The target is a TIGR02450 family Trp-rich protein from an unclassified Psychrosphaera: MTSNTTIPNKTASIETLSNVNGVGHCQYNAPKNQVSPKALLNSKWTKVHVTNKEKHFLVTSVTFDEWQNVVECKIEAVISNNEYLLDWRELKQADKWRLGWN

The starting binder is a nanobody of 126 residues: QVQLQESGGGLVQAGGSLRLSCAASGNISRISRMGWYRQAPGKERELVASITSYGSTNYADSVKGRFTISRDNAKNTVYLQMNSLKPEDTAVYYCAALRLYTYTASGSVIETYDYWGQGTQVTVSS

Co-folded model of the target and the binder:
Amino acid sequence: MTSNTTIPNKTASIETLSNVNGVGHCQYNAPKNQVSPKALLNSKWTKVHVTNKEKHFLVTSVTFDEWQNVVECKIEAVISNNEYLLDWRELKQADKWRLGWN
Amino acid sequence: QVQLQESGGGLVQAGGSLRLSCAASGNISRISRMGWYRQAPGKERELVASITSYGSTNYADSVKGRFTISRDNAKNTVYLQMNSLKPEDTAVYYCAALRLYTYTASGSVIETYDYWGQGTQVTVSS
């Protein structure tokens, strides 16, 4: 068994569970990418659990309201060109999305 | 909410002129673009002209050189000066205020008008 331990990547903000048993504090924060509304457009993403043979995605459209909140986010799978509406906050979930095409 | 009050429509002979006004009120800070759409009977609503708070304008090809959009930011009012009117300009004209901004990967900004006035009829007789 290899002992190569991959350091959490620096392209996303990941909250690392420092204690596998979590005793005394039941508040787990899922690993999170650092994503801001201003950085969404043209951002590149890798789906961690690949479905439909679609691994790499590009954010191709972002819609803002008058208060600069994101109200719509479209991503496009690179291989298929299929477009999906996505709640952009899902990109913060590092167990589902990884920043960049890797 | 944004409220839009249109005025200035009516009946005019071909070759004539009309000036439409649209006064905006309510929560209007950050409106980046206002404009006019028109809808003739049996046709889809189409963009006529739009203007940003900084004076950048767009016009439909069918009205370029004849229509001029302008904006008075102090009054939150947009005007459409329509000259050399033709019977095909006959339509209901709607004022719109854009509160949504769509940015695309190609670098385009697509503005979706979310607030609409009640419309004002423009009829151009031959």

The site we will follow runs from target V59 to E72, through a strand, a loop bearing D65, E66 and W67, and a second strand. It also takes in target L41, N42, L85 to D87, and R89, so it mixes hydrophobic side chains with acidic ones. Numbering is sequential along each chain, with no antibody scheme applied.

Every structure and effect on binding here is computed, so take each as a plausible guess rather than a measurement. We compare each mutant with the incumbent, the best design so far. At first that is the starting nanobody, which cannot be placed on the target with confidence.

## Mutant 1

N27Y/T102L/T104W in the binder, compared with the incumbent, produces looser predicted binding. Small polar residues in CDR1 and CDR3 become larger and more hydrophobic, but no dependable pose emerges.

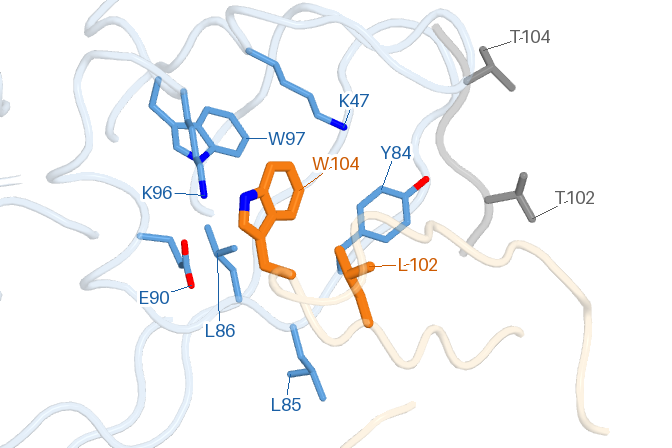
Binder edits T104W/T102L near target Y84, L85 and W97, with the old binder laid onto the new pose, old side chains gray, new ones orange and target residues blue. The close-ups each come from a single predicted structure, whose polar contacts are dashed; some don't hold up in repeat predictions, and the text doesn't count them.

## Mutant 2

For binding to the target, R99Y/L100H/Y101N/Y103G is predicted to be detrimental. CDR3 loses a positive charge and gains a flexible glycine, though we have no reliable contacts to say whether either matters.

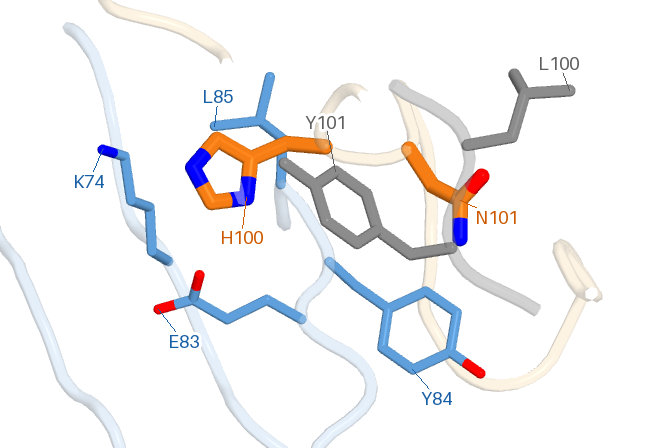
Binder edits L100H/Y101N, overlaid in the new pose, near target K74, E83, Y84 and L85.

## Mutant 3

Following R99S/L100W/Y103L/A105P, the nanobody is expected to bind more weakly. Proline restricts the CDR3 backbone and removes a hydrogen bond donor, but with the placement uncertain, the cause stays open.

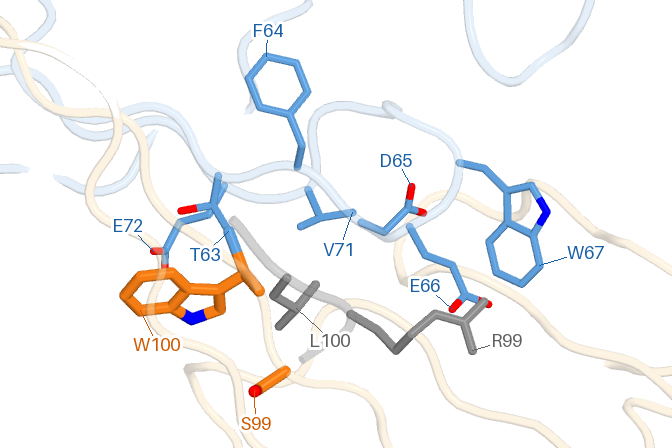
Binder edits L100W/R99S near target T63 to W67, V71 and E72.

## Mutant 4

N27S/L100G/Y103I/T104S gives looser modelled binding than the incumbent. Every edited side chain shrinks, and the binder still has no settled position.

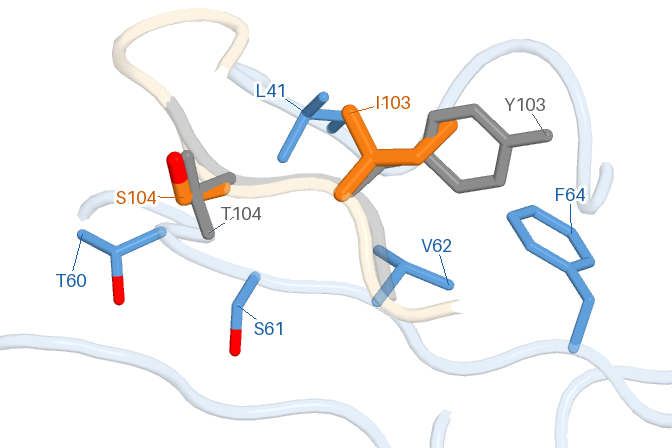
Binder edits Y103I/T104S near target L41, T60, S61, V62 and F64.

## Mutant 5

Y115F is about neutral for predicted binding. It removes only a hydroxyl at the end of CDR3 and leaves the pose unresolved, so we keep the tyrosine.

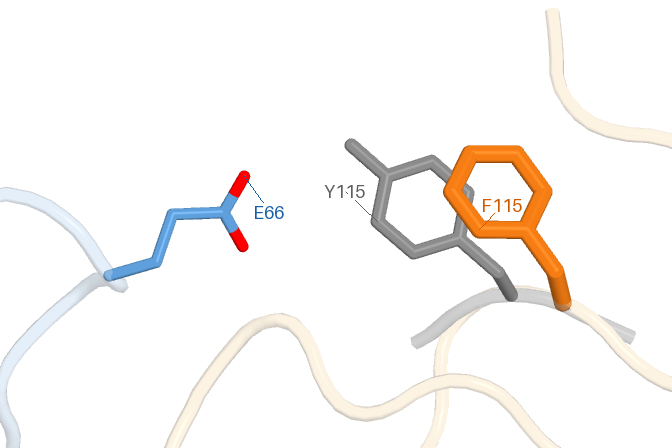
Binder edit Y115F with target E66.

## Mutant 6

With R99Y/Y103M/Y115N, the binder is predicted to hold the target more weakly. CDR3 gains one aromatic ring and loses two, and there is no trustworthy interface to interpret.

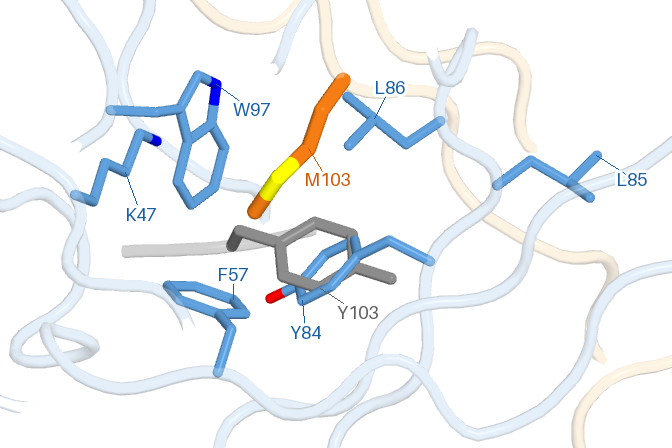
Binder edit Y103M, overlaid in the new pose, near target F57, Y84 and W97.

## Mutant 7

Against the incumbent, R99Y/Y103W/A105L loosens computed binding. Each mutant that replaces binder R99 has now lost ground, but always with other edits and an uncertain pose, so we cannot single out the arginine.

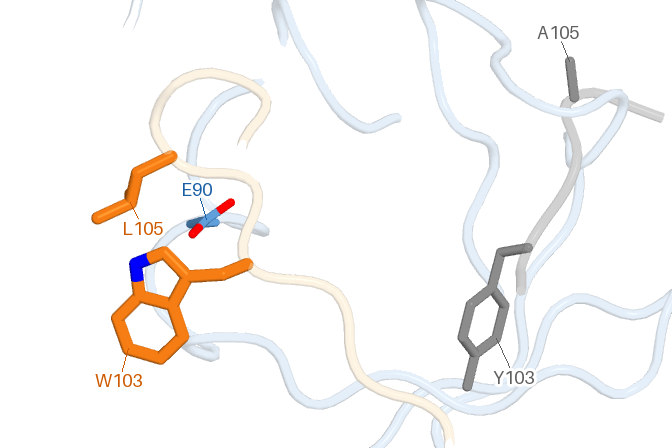
Binder edits Y103W/A105L, overlaid in the new pose, with target E90.

## Mutant 8

T102F is detrimental to modelled binding. As a lone edit, it suggests that this CDR3 position suits a small polar threonine better than a phenyl ring, although no firm contacts show why.

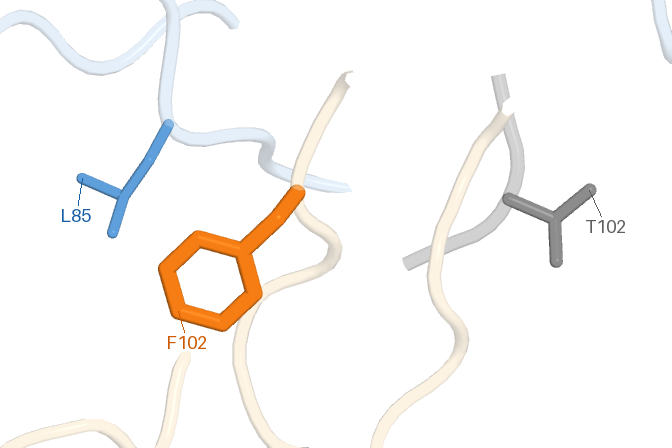
Binder edit T102F, overlaid in the new pose, with target L85.

## Mutant 9

After T102V/Y103F/T104I/Y115F, we expect weaker binding. Each edit removes a hydroxyl, and the greasier CDR3 again finds no convincing seat on the target.

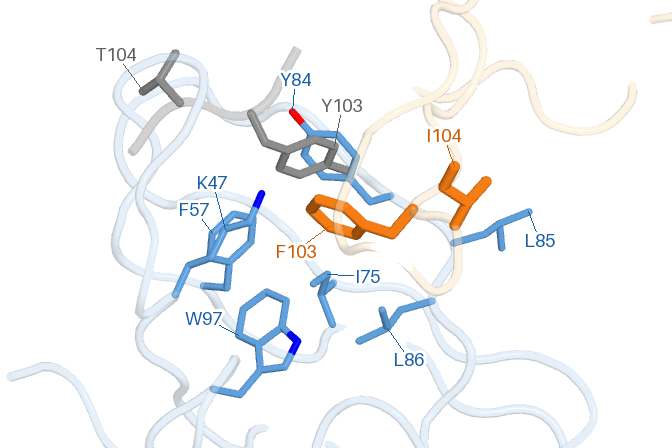
Binder edits Y103F/T104I, overlaid in the new pose, near target F57, I75, Y84 and W97.

## Mutant 10

T102W/Y103T/T104Y produces looser predicted binding than the incumbent. It inverts the small, large, small pattern of this CDR3 stretch, with no clear pose to explain the loss. We still hold the starting sequence.

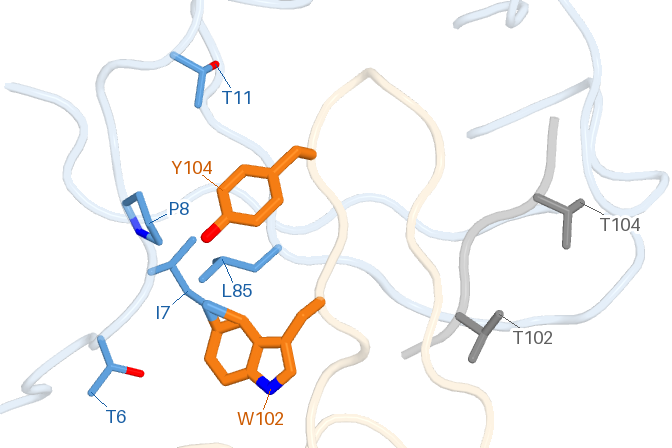
Binder edits T102W/T104Y, overlaid in the new pose, near target T6, I7, P8, T11 and L85.

## Mutant 11

For binding to the target, L100V is predicted to be beneficial. We now have a pose we can read, with binder V100 in CDR3 resting against target T63.

Valine is shorter than leucine and branches next to the backbone, which favors an extended conformation. That may help CDR3 lie along the target strand, though we have no earlier contacts for comparison. This mutant becomes the incumbent.

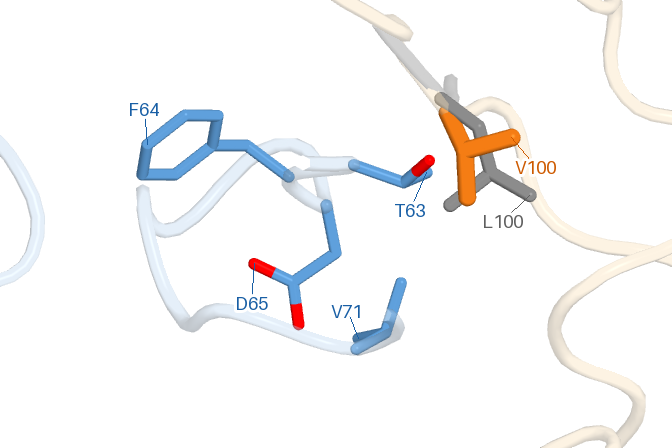
Binder edit L100V near target T63, F64, D65 and V71.

## Mutant 12

Following R33A/V100L/S108T, the nanobody is predicted to bind much more strongly. In CDR1, binder A33 sits against target V71, as the arginine did. The restored binder L100 keeps the contact with target T63 and also reaches D65 and V71. Binder position 108 makes no lasting contact before or after. Elsewhere, binder L47 and N58 now meet target W67, and N58 also meets target N69.

Removing a long, charged arginine beside a hydrophobic valine may let the surfaces close together. Notice that leucine is back, so only R33A/S108T separates this design from the start. The contacts point toward the alanine, but no mutant isolates it. We carry all three edits forward.

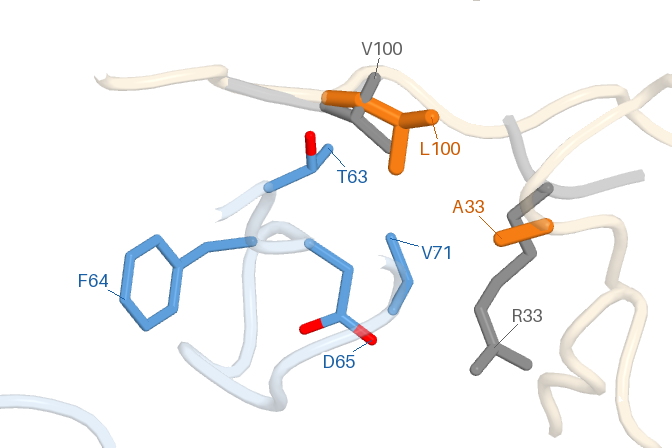
Binder edits V100L/R33A near target T63, F64, D65 and V71.

## Mutant 13

Y101L, compared with the incumbent, produces far looser modelled binding. With either side chain, this CDR3 residue forms a backbone-to-backbone hydrogen bond with target F64, so the contacts do not explain the drop. The incumbent stays.

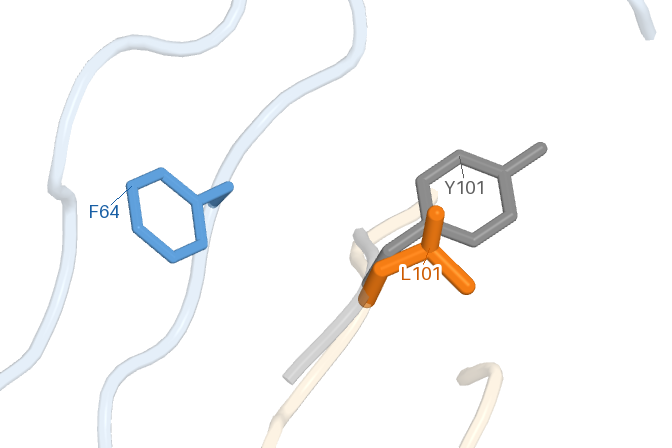
Binder edit Y101L, overlaid in the new pose, with target F64.

## Mutant 14

Y54F/Y101L/S106K/D114S is beneficial for predicted binding. In CDR2, binder Y54 hydrogen bonds to the backbone of target V70 and lies against V71 and D87. Binder F54, lacking the hydroxyl, gives up that bond and settles against target L85, L86 and D87, a plausible home for a nonpolar ring.

Binder L101 keeps the backbone bond to target F64. Binder positions 106 and 114 have no persistent target contact in either form, though both edits make CDR3 more positive, which might suit an acidic site.

Remember that Y101L alone is very costly. Its companions apparently offset or remove that cost, but we cannot say which is responsible. All four edits enter the incumbent.

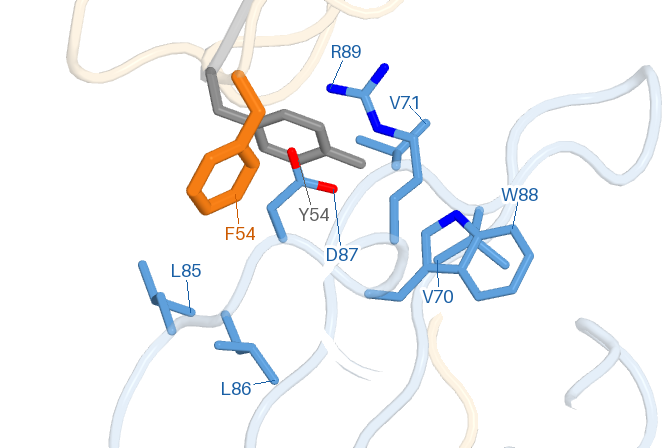
Binder edit Y54F near target V70, V71 and L85 to R89.

## Mutant 15

After F54S, the nanobody is expected to bind far more weakly. Serine loses the ring's contacts with target L85, L86 and D87 and finds no steady replacement, while binder N58 parts from target N69. We can infer that this patch needs a sizeable nonpolar surface against it, and we keep F54.

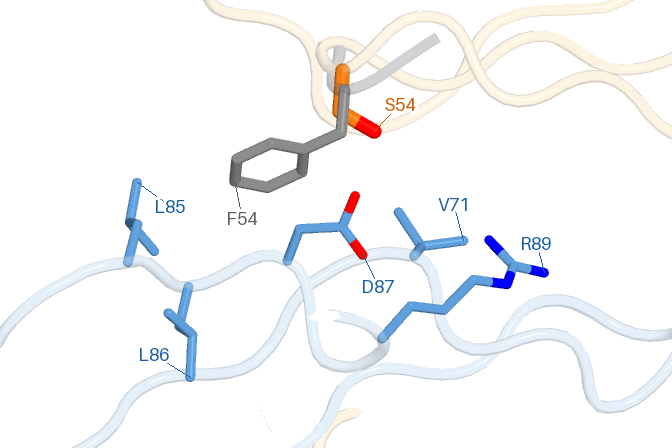
Binder edit F54S near target V71, L85, L86, D87 and R89.

## Mutant 16

T104I gives much looser computed binding than the incumbent. Binder T104 in CDR3 only grazes target L41, T60 and S61, whereas I104 makes a backbone hydrogen bond with target K74. Meanwhile, binder S32 loses its hydrogen bond to target E72, binder L47 leaves target E66, and binder L100 leaves target V71.

Such scattered losses suggest that the larger, nonpolar side chain shifts the whole binder. Even a lightly engaged residue can matter, and the threonine stays.

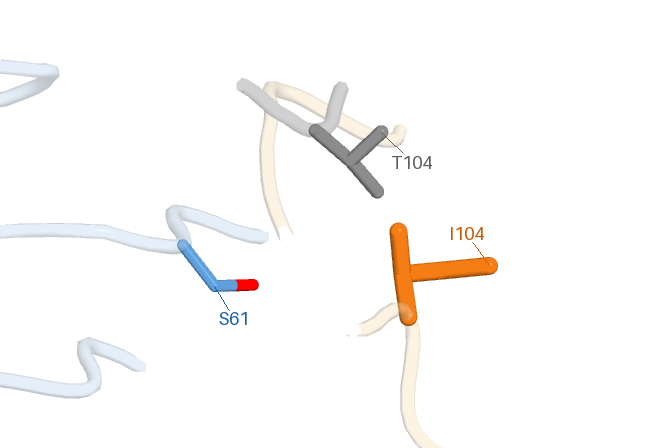
Binder edit T104I, overlaid in the new pose, with target S61.

## Mutant 17

For binding to the target, S50N is predicted to be detrimental. Binder S50 in CDR2 just brushes target D65 and W67, while N50 forms a hydrogen bond with D65. Binder S32 also gains packing against target E72, and binder N58 a hydrogen bond to target N69.

These gains do not account for the result. Perhaps fitting the larger amide and stripping away its water costs more than the bonds return. We keep the serine.

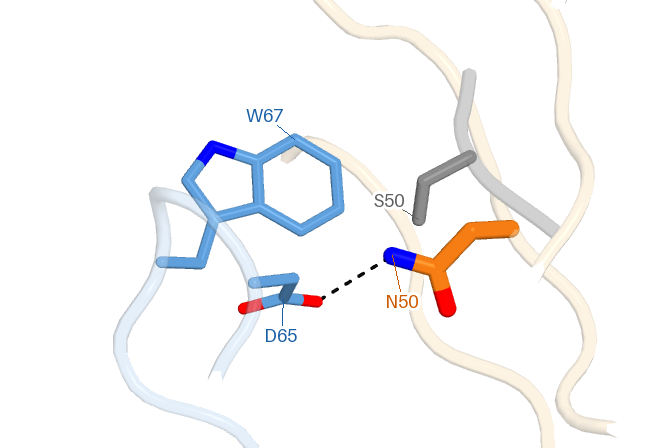
Binder edit S50N with target D65 and W67.

## What this target wants

The best design is mutant 14, which carries R33A/Y54F/Y101L/S106K/S108T/D114S relative to the start and is predicted to bind far better, with a confidently modelled interface: QVQLQESGGGLVQAGGSLRLSCAASGNISRISAMGWYRQAPGKERELVASITSFGSTNYADSVKGRFTISRDNAKNTVYLQMNSLKPEDTAVYYCAALRLLTYTAKGTVIETYSYWGQGTQVTVSS

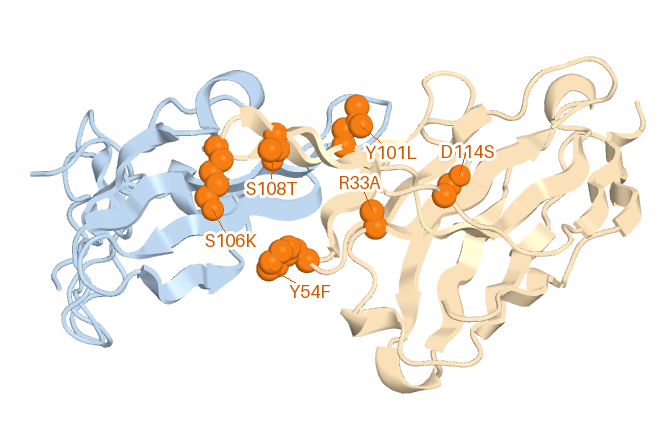
The whole final complex, with the target pale blue, the binder pale orange and side chains that differ from the start as orange spheres.

The predictions favor a CDR3 that pairs with the target strand, the backbones of binder L101, Y103 and A105 bonding to those of target F64, V62 and T60. Along it, they favor an aliphatic residue at binder position 100 against target T63, threonine at 102 to hydrogen bond with that same residue, and threonine at 104. The ring-bearing binder Y103 also lies against target F64, though it is never edited alone.

Around that pairing, they favor a hydrophobic ring at binder position 54 against target L85 to D87, and probably a small residue at binder position 33, which joins binder T52 against target V71. Binder L47, N58 and A60 gather around target W67, while the polar binder residues S32 and Y37 hydrogen bond to target E72 and E66, respectively.

In the binder, the predictions argue against shrinking position 54 to serine, putting bulky hydrophobic residues at 102 or 104, enlarging S50 to asparagine, and making Y101L on its own. They seem to favor the fit of the whole surface over any one added hydrogen bond.